Side-chain replacements in a minibinder against a PepSY domain-containing protein

The starting design was a 63-residue minibinder that laid its second and third helices against a PepSY domain-containing protein from an unclassified Hyphomicrobium. All structures and outcomes here were computed, so they are plausible predictions that no experiment has checked.

Target sequence: MHPLFKAFIVAGLAGVLPGPSAADTPSGLADLAGVKGRDGESELLARGYTFHHGAEAKNGKITVWWNGVTQSCVEVLTQDGRYAAITTAPVKECEGDPR

Starting design: QPGSRLSPEVRAEFDRLIRYAEANGDRQAADHLRWFLEIADDDDEGSDEAGRRFLRLLRRQVA

Structure prediction before any mutation:
């Protein structure tokens, strides 16, 4: 497909760095933006992510995932059954007891 | 109706696994199984294949 899809860049627009929150998608997961949540859940599992917890949000559902190989924590916002945002989260969000 | 539900057969499999996970104290797996069902129910296109794939992958993690 398009090898350029991994480069979303525009984060440097007008020098608002390191500010763009929704644009901080891990490059290894950028292809999951917009997918149906039922498919994204399997893709995260297949890529070594383990579900940590979920929470209701004002405008959707949030799930938090841990990857023990890369030692990274990721937050996914799902709206209307689709992955609307995928962002790196602080490791501490993947520590402690799920609610 | 939202016609996006998993088939009764696949849903029953999720329900059995939820009860099994709860009986073994695996709240995280039970919560994930329930969370998946809620996400899938928000989609107006059902997909038993997606549900079965998820279960295969989850079972590999829940050793």
């Amino acid at each position: 497909m398009h090898p350029l899809f991994k480069a979303f860049i525009v984060a440097g627009l007008a020098g608002v760095l390191p500010g763009p929150s929704a644009a901080d998608t891990p490059s290894g997961l950028a292809d999951l933006a917009g997918v149906k949540g039922r498919d994204g859940e399997s893709e995260l599992l297949a890529r070594g992510y383990t579900f940590h917890h979920g929470a209701e949000a004002k405008n959707g559902k949030i799930t938090v995932w841990w990857n023990g190989v890369t030692q990274s924590c990721v937050e996914v916002l799902t709206q209307d059954g689709r992955y609307a945002a995928i962002t790196t989260a602080p490791v501490k969000e993947c520590e402690g007891d799920p609610r | 109706q939202p016609g996006s539900r998993l088939s009764p057969e696949v849903r029953a499999e999720f329900d059995r696994l939820i009860r099994y996970a709860e009986a073994n104290g695996d709240r995280q797996a039970a919560d994930h199984l329930r969370w998946f069902l809620e996400i899938a129910d928000d989609d107006d296109e059902g997909s038993d294949e997606a549900g079965r794939r998820f279960l295969r992958l989850l079972r590999r993690q829940v050793a």

On binder helix 2, H32 and W35 rested on the target's strands around F51, while F36 and I39 met the start of the target helix running from G37 to A46. Binder helix 3 followed that helix with A50, R53, F54 and L57. In the binder's connecting loop, D43 and E45 faced the positive charges of target K36 and R38. Each variant was made from, and compared with, the best binder so far, called the working design.

1. S47A and F54I were made together in helix 3, where S47 had touched target R38, and F54 had lain against target E41 and L45 with a backbone hydrogen bond to target S42. The pair was predicted to diminish binding greatly. The variant could not be placed reliably on the target, and this result alone could not separate the two replacements.

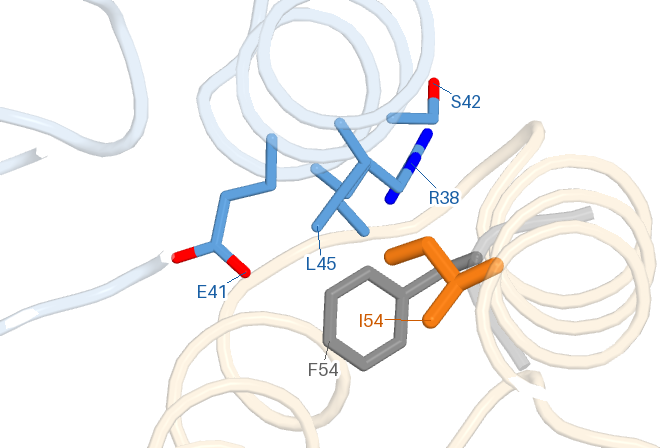
F54I near target R38, E41, S42 and L45, with the old side chain gray, the new one orange and target residues blue. Dashes in these pictures mark polar contacts in a single prediction; only those that persist from model to model count as bonds in the text.

2. G3S replaced a loop glycine that had no consistent contact with the target. By the model, the variant was about as likely to bind as before. The serine also stayed clear of the interface, which probably explained the indifference, and the working design kept its glycine.

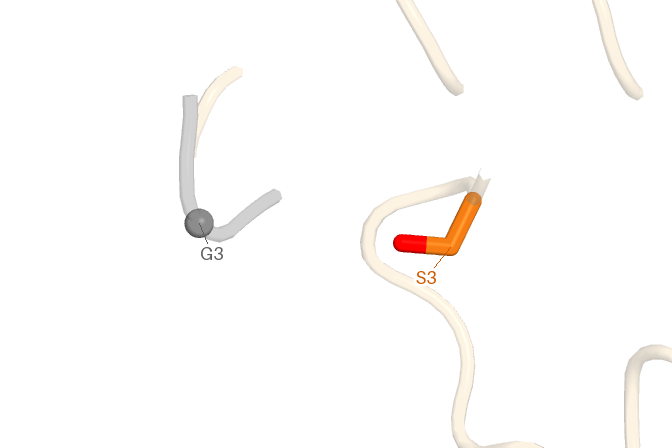
G3S, with the old binder laid onto the new pose and no target residue near enough to draw.

3. H32D was paired with L58F. Binder H32 had hydrogen-bonded to target E41 and nestled against target L45, F51 and W65, whereas L58 had only grazed target L45. Predicted binding diminished sharply. The aspartate retained only target F51, and the phenylalanine remained marginal. A negative charge beside target E41 was a plausible cause, though neither replacement was tested alone.

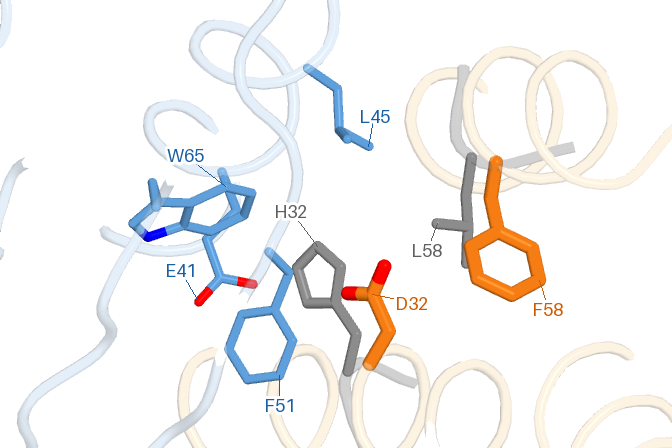
H32D and L58F with target E41, L45, F51 and W65.

4. F54I was made alone, removing the ring that had covered target E41 and L45. The model rated this variant far less likely to bind. No dependable bound arrangement emerged, so this replacement was enough to reproduce the loss in variant 1. A short, branched isoleucine probably could not supply the broad face that phenylalanine laid on the target helix.

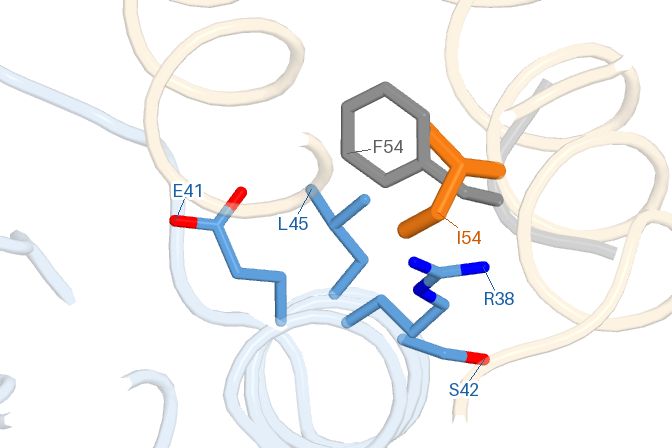
F54I beside target R38, E41, S42 and L45.

5. F36E and F54M replaced two rings, the first against target R38 and E41 and the second against target E41 and L45. Together they were predicted to diminish binding severely. The binder's position became too uncertain to assign contacts. Lost aromatic surface and a new acid near target E41 could both have contributed.

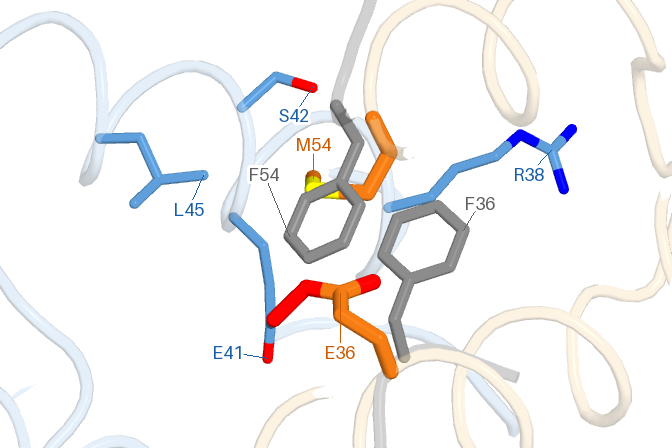
F36E and F54M with target R38, E41, S42 and L45.

6. I39Y came with E45V. Binder I39 had rested on target G37, while binder E45 had formed a salt bridge with target K36 and a backbone hydrogen bond to target R38. This variant was less likely to bind, by the model. The tyrosine reached target G37, R38 and E41 and hydrogen-bonded to target T78, but the valine lost both of the glutamate's polar links. The loss in the loop may have outweighed the added contacts, or the tyrosine may itself have fitted poorly.

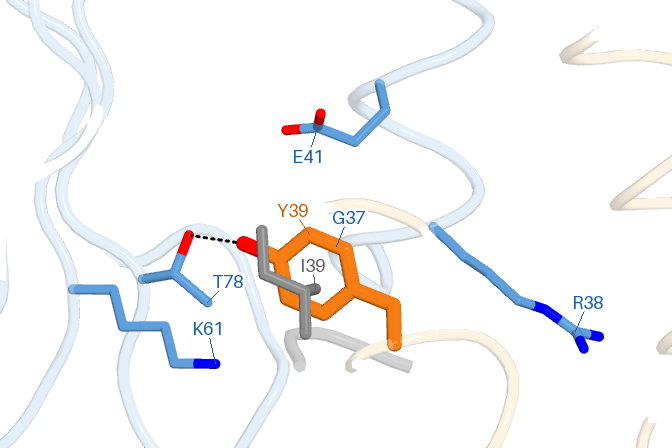
I39Y among target G37, R38, E41, K61 and T78.

7. E38Q and A50S changed a glutamate near the like-charged target E56 and an alanine against target R38. Predicted binding hardly moved, and neither replacement was kept. The glutamine touched target K61 and the serine hydrogen-bonded to target R38, but binder D43 lost its salt bridge to target K36. Gains and losses among these polar contacts may have cancelled.

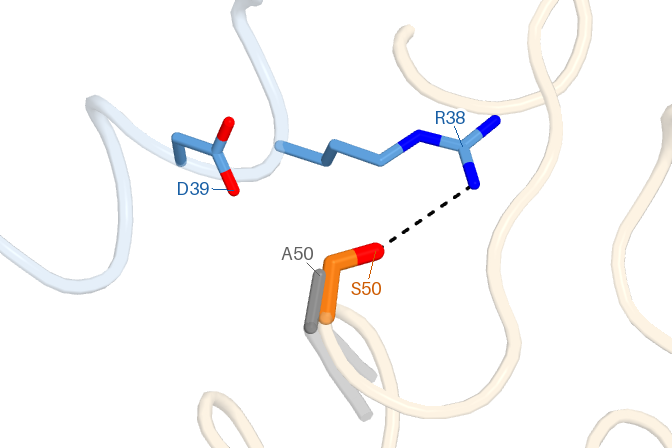
A50S next to target R38 and D39.

8. H32A removed the histidine bridging target E41, L45, F51 and W65, and Q61N shortened a glutamine that had touched target L45 and hydrogen-bonded to the backbone of target Y49. The model found binding about equally likely, and the working design stood. The alanine kept only target F51, and the asparagine made glancing contacts. New contacts elsewhere, including binder D31 on target F51, may have compensated. The histidine appeared less essential than its surroundings suggested.

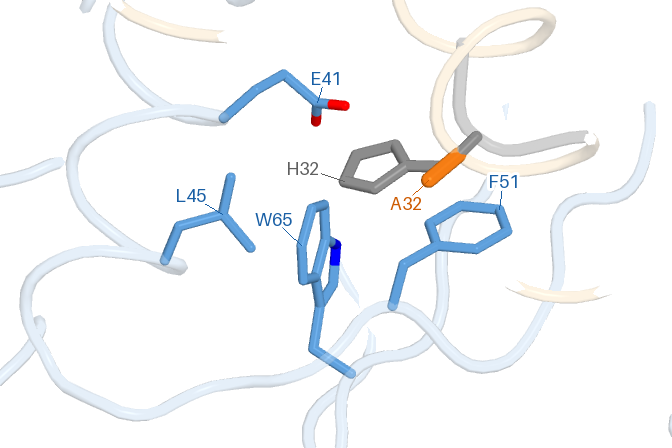
H32A with target E41, L45, F51 and W65.

9. L58E put an acid in place of a leucine that had just brushed target L45. It was predicted to leave binding essentially unchanged and was not retained. The glutamate stayed equally peripheral, which suggested enough exposure to water to tolerate this charge.

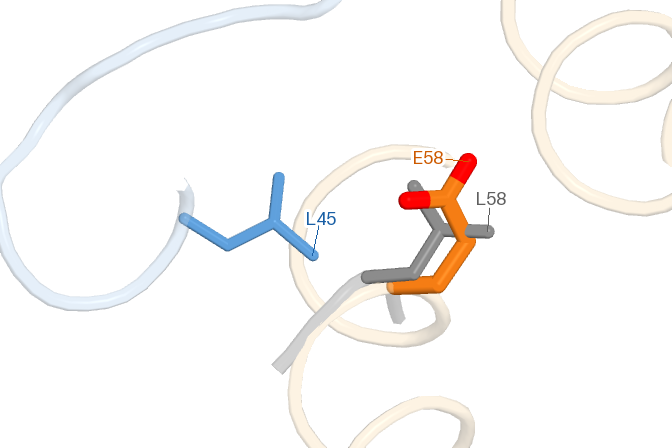
L58E near target L45.

10. F36L exchanged the ring against target R38 and E41 for a smaller aliphatic side chain. Binding became far less likely in the model, which found no trustworthy placement for the variant. Hydrophobic character alone seemed insufficient here, perhaps because a flat ring lies better along extended arginine and glutamate side chains.

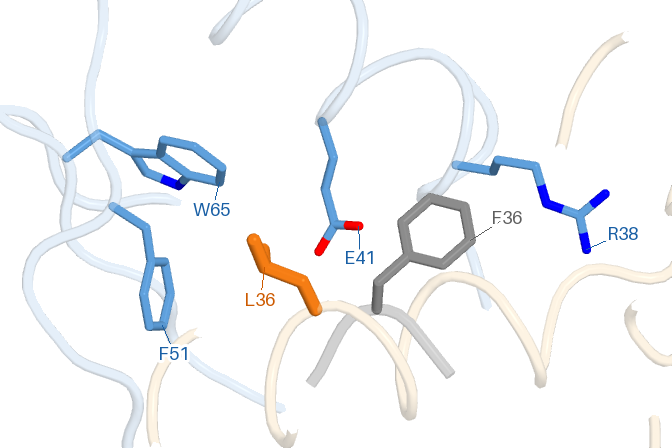
F36L with target R38, E41, F51 and W65.

11. H32F and R53A replaced the histidine bonded to target E41 and an arginine that had leaned on target S42 and formed a salt bridge with target E43. The combination was predicted to diminish binding greatly. Without a well-defined complex, new contacts could not be read. Crowding at binder position 32 and loss of the charge pair were both possible reasons.

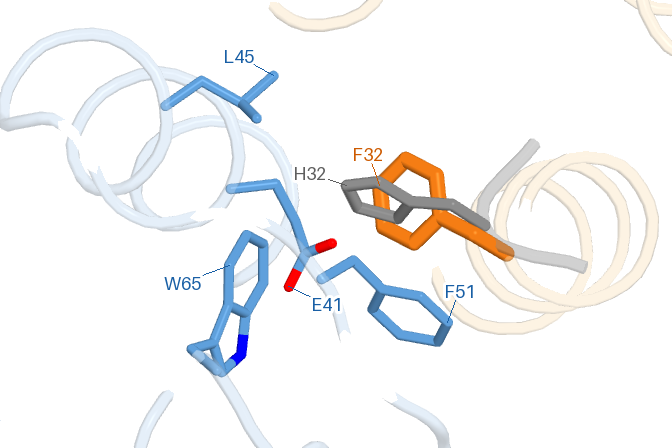
H32F with target E41, L45, F51 and W65, the variant overlaid on the earlier design's pose.

12. F36A removed the ring on target R38 and E41, while E38K reversed the charge near target E56. By the model, the variant was less likely to bind. The lysine formed a salt bridge with target E56, but the alanine scarcely reached target E41, and binder R53 let go of target S42 and E43. The missing ring was the likelier liability. The new salt bridge might explain why the loss was milder than with F36L.

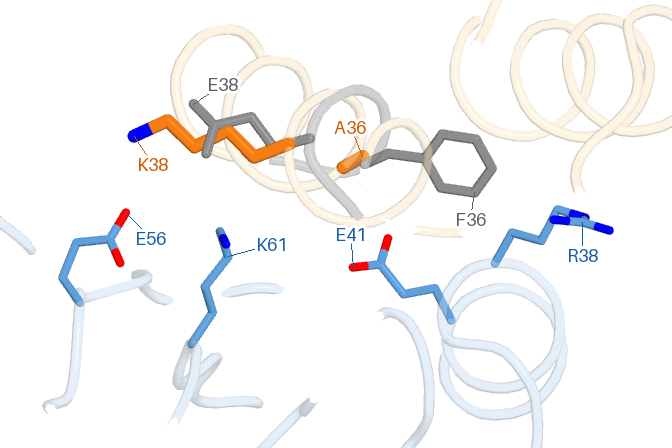
F36A and E38K with target R38, E41, E56 and K61.

13. Q61N alone shortened the glutamine that had contacted target L45 and the backbone of target Y49. Predicted binding held steady, and the glutamine stayed in the working design. The asparagine lost the hydrogen bond and only skimmed target L45, suggesting that these contacts at the end of helix 3 contributed little.

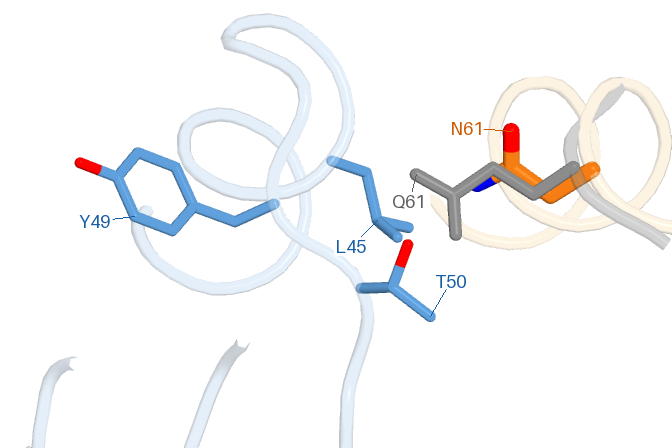
Q61N near target L45, Y49 and T50.

14. F36Y added a hydroxyl to the ring lying against target R38 and E41. The replacement was predicted to boost binding, and this variant became the working design. The tyrosine preserved both contacts and added a hydrogen bond to the backbone of target R38. It probably helped by anchoring the ring while keeping the flat surface that leucine, alanine and glutamate lacked.

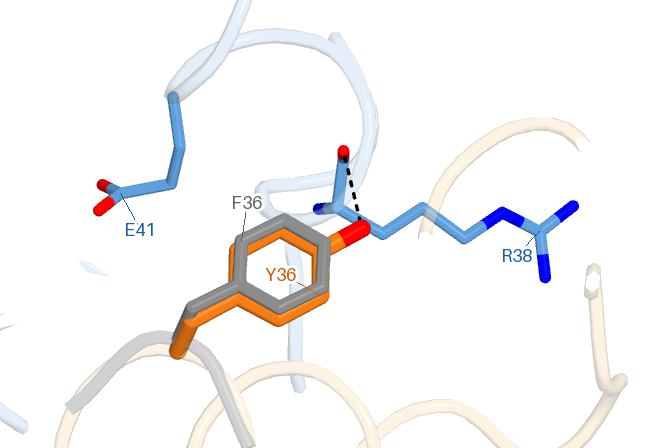
F36Y beside target R38 and E41.

15. I39L and L58I were made on the design carrying Y36, in which I39 touched target G37 and E41 and L58 rested on target L45. The model rated the variant more likely to bind, and both replacements entered the working design. Binder L39 extended its contact to target R38, while I58 drew back from target L45. Binder W35 also shifted from target F51, G54 and A55 to target T78. A closer leucine fit at the start of the target helix was plausible, but neither replacement could be credited separately.

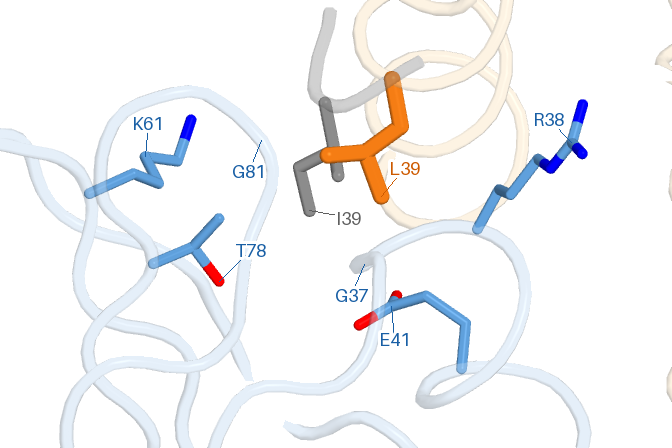
I39L among target G37, R38, E41, K61, T78 and G81.

16. Y36F removed the hydroxyl bonded to the backbone of target R38, and F54I replaced the ring on target E41 and L45. Predicted binding diminished steeply. The phenylalanine still met target R38 and E41 but lacked the hydrogen bond, and the isoleucine touched target E41 and S42 while missing target L45. Both losses agreed with the single replacements in variants 4 and 14.

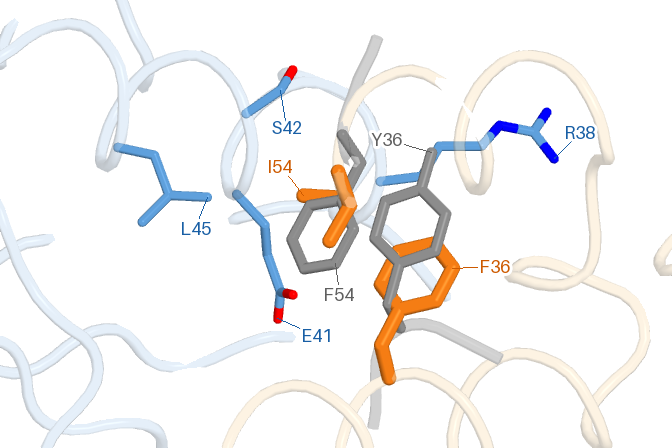
Y36F and F54I with target R38, E41, S42 and L45.

17. D26K reversed the charge of a loop residue with no lasting target contact. The variant was neither more nor less likely to bind, by the model, and was set aside. The lysine found no partner either, probably lying too far away for its charge to matter.

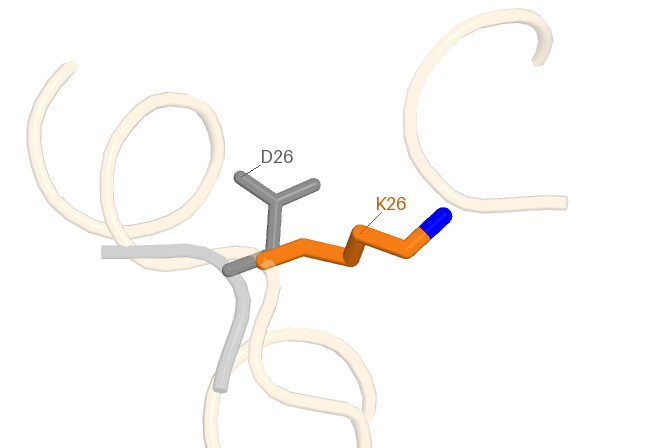
D26K, with no target residue close enough to be shown.

18. H32S replaced the histidine against target E41, L45, F51 and W65, and Q61L replaced a glutamine now hydrogen-bonded to target T50 and the backbone of target Y49. The pair was predicted to diminish binding. The serine touched only target F51 and the leucine only target T50, and binder Y36 lost its hydrogen bond to target R38. Since variant 8 had tolerated smaller residues at both positions, the direct losses did not fully explain the result, and the disturbance at Y36 may have mattered.

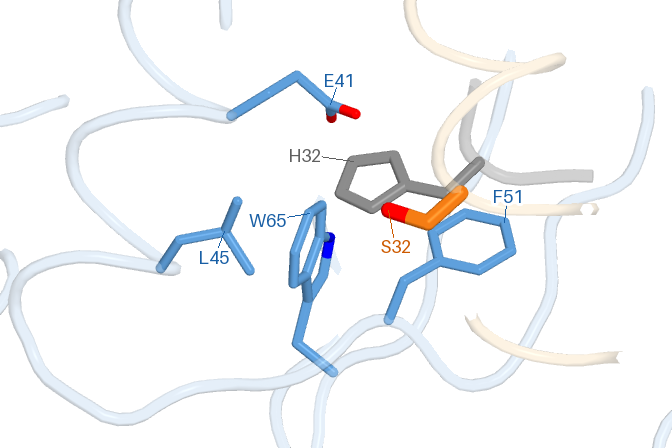
H32S with target E41, L45, F51 and W65.

19. R53M removed the arginine engaging target S42 and E43, and I58R placed an arginine where isoleucine had lightly touched target L45. The model made binding far less likely and gave no reliable complex. As in variant 11, loss of the salt bridge to target E43 was a reasonable suspect, although binder R53 was never replaced alone.

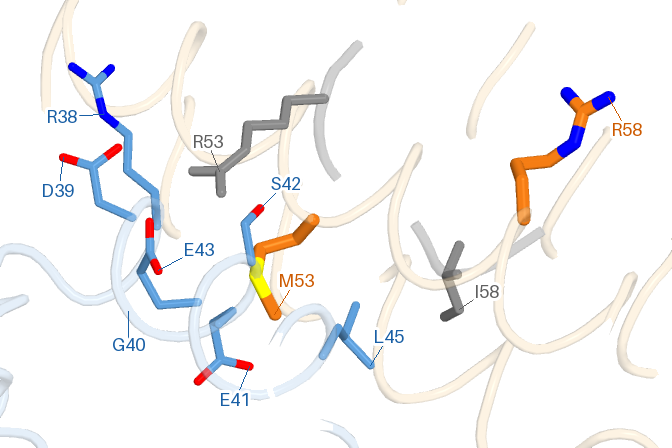
R53M and I58R near target R38, E41, S42, E43 and L45, the variant overlaid on the earlier design's pose.

The best design overall was variant 15, which carried F36Y, I39L and L58I. By the model, it was far more likely to bind than the starting design, and its interface was predicted with confidence.

Final design: QPGSRLSPEVRAEFDRLIRYAEANGDRQAADHLRWYLELADDDDEGSDEAGRRFLRLIRRQVA

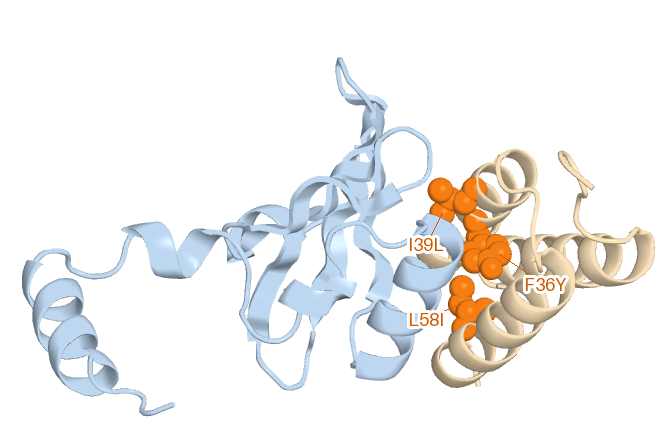
The whole final complex, with the target pale blue, the binder pale orange and the side chains changed by F36Y, I39L and L58I as orange spheres.

The predictions favored a binder with two aromatic side chains on the target helix. At binder position 36, tyrosine did best, covering target R38 and E41 and bonding to the backbone. At position 54, phenylalanine covered target E41 and L45. Leucine at 39, against target G37, R38 and E41, was favored together with isoleucine at 58.

Around this core, the favored designs kept complementary charges, with binder D43 and E45 facing target K36 and R38, and binder R53 facing target E43. The evidence for these was indirect, coming from contacts and paired replacements. Binder W35 and L57 supplied further nonpolar contact but were never varied. Position 32 accepted histidine or, in one pairing, alanine, while variants carrying aspartate, phenylalanine or serine there fared worse.

The predictions argued most clearly against non-aromatic side chains at binder positions 36 and 54, and more tentatively against removing the charges at 45 and 53. They offered little reward for the changes tried at loop positions 3 and 26, or for the single replacements at peripheral positions 58 and 61.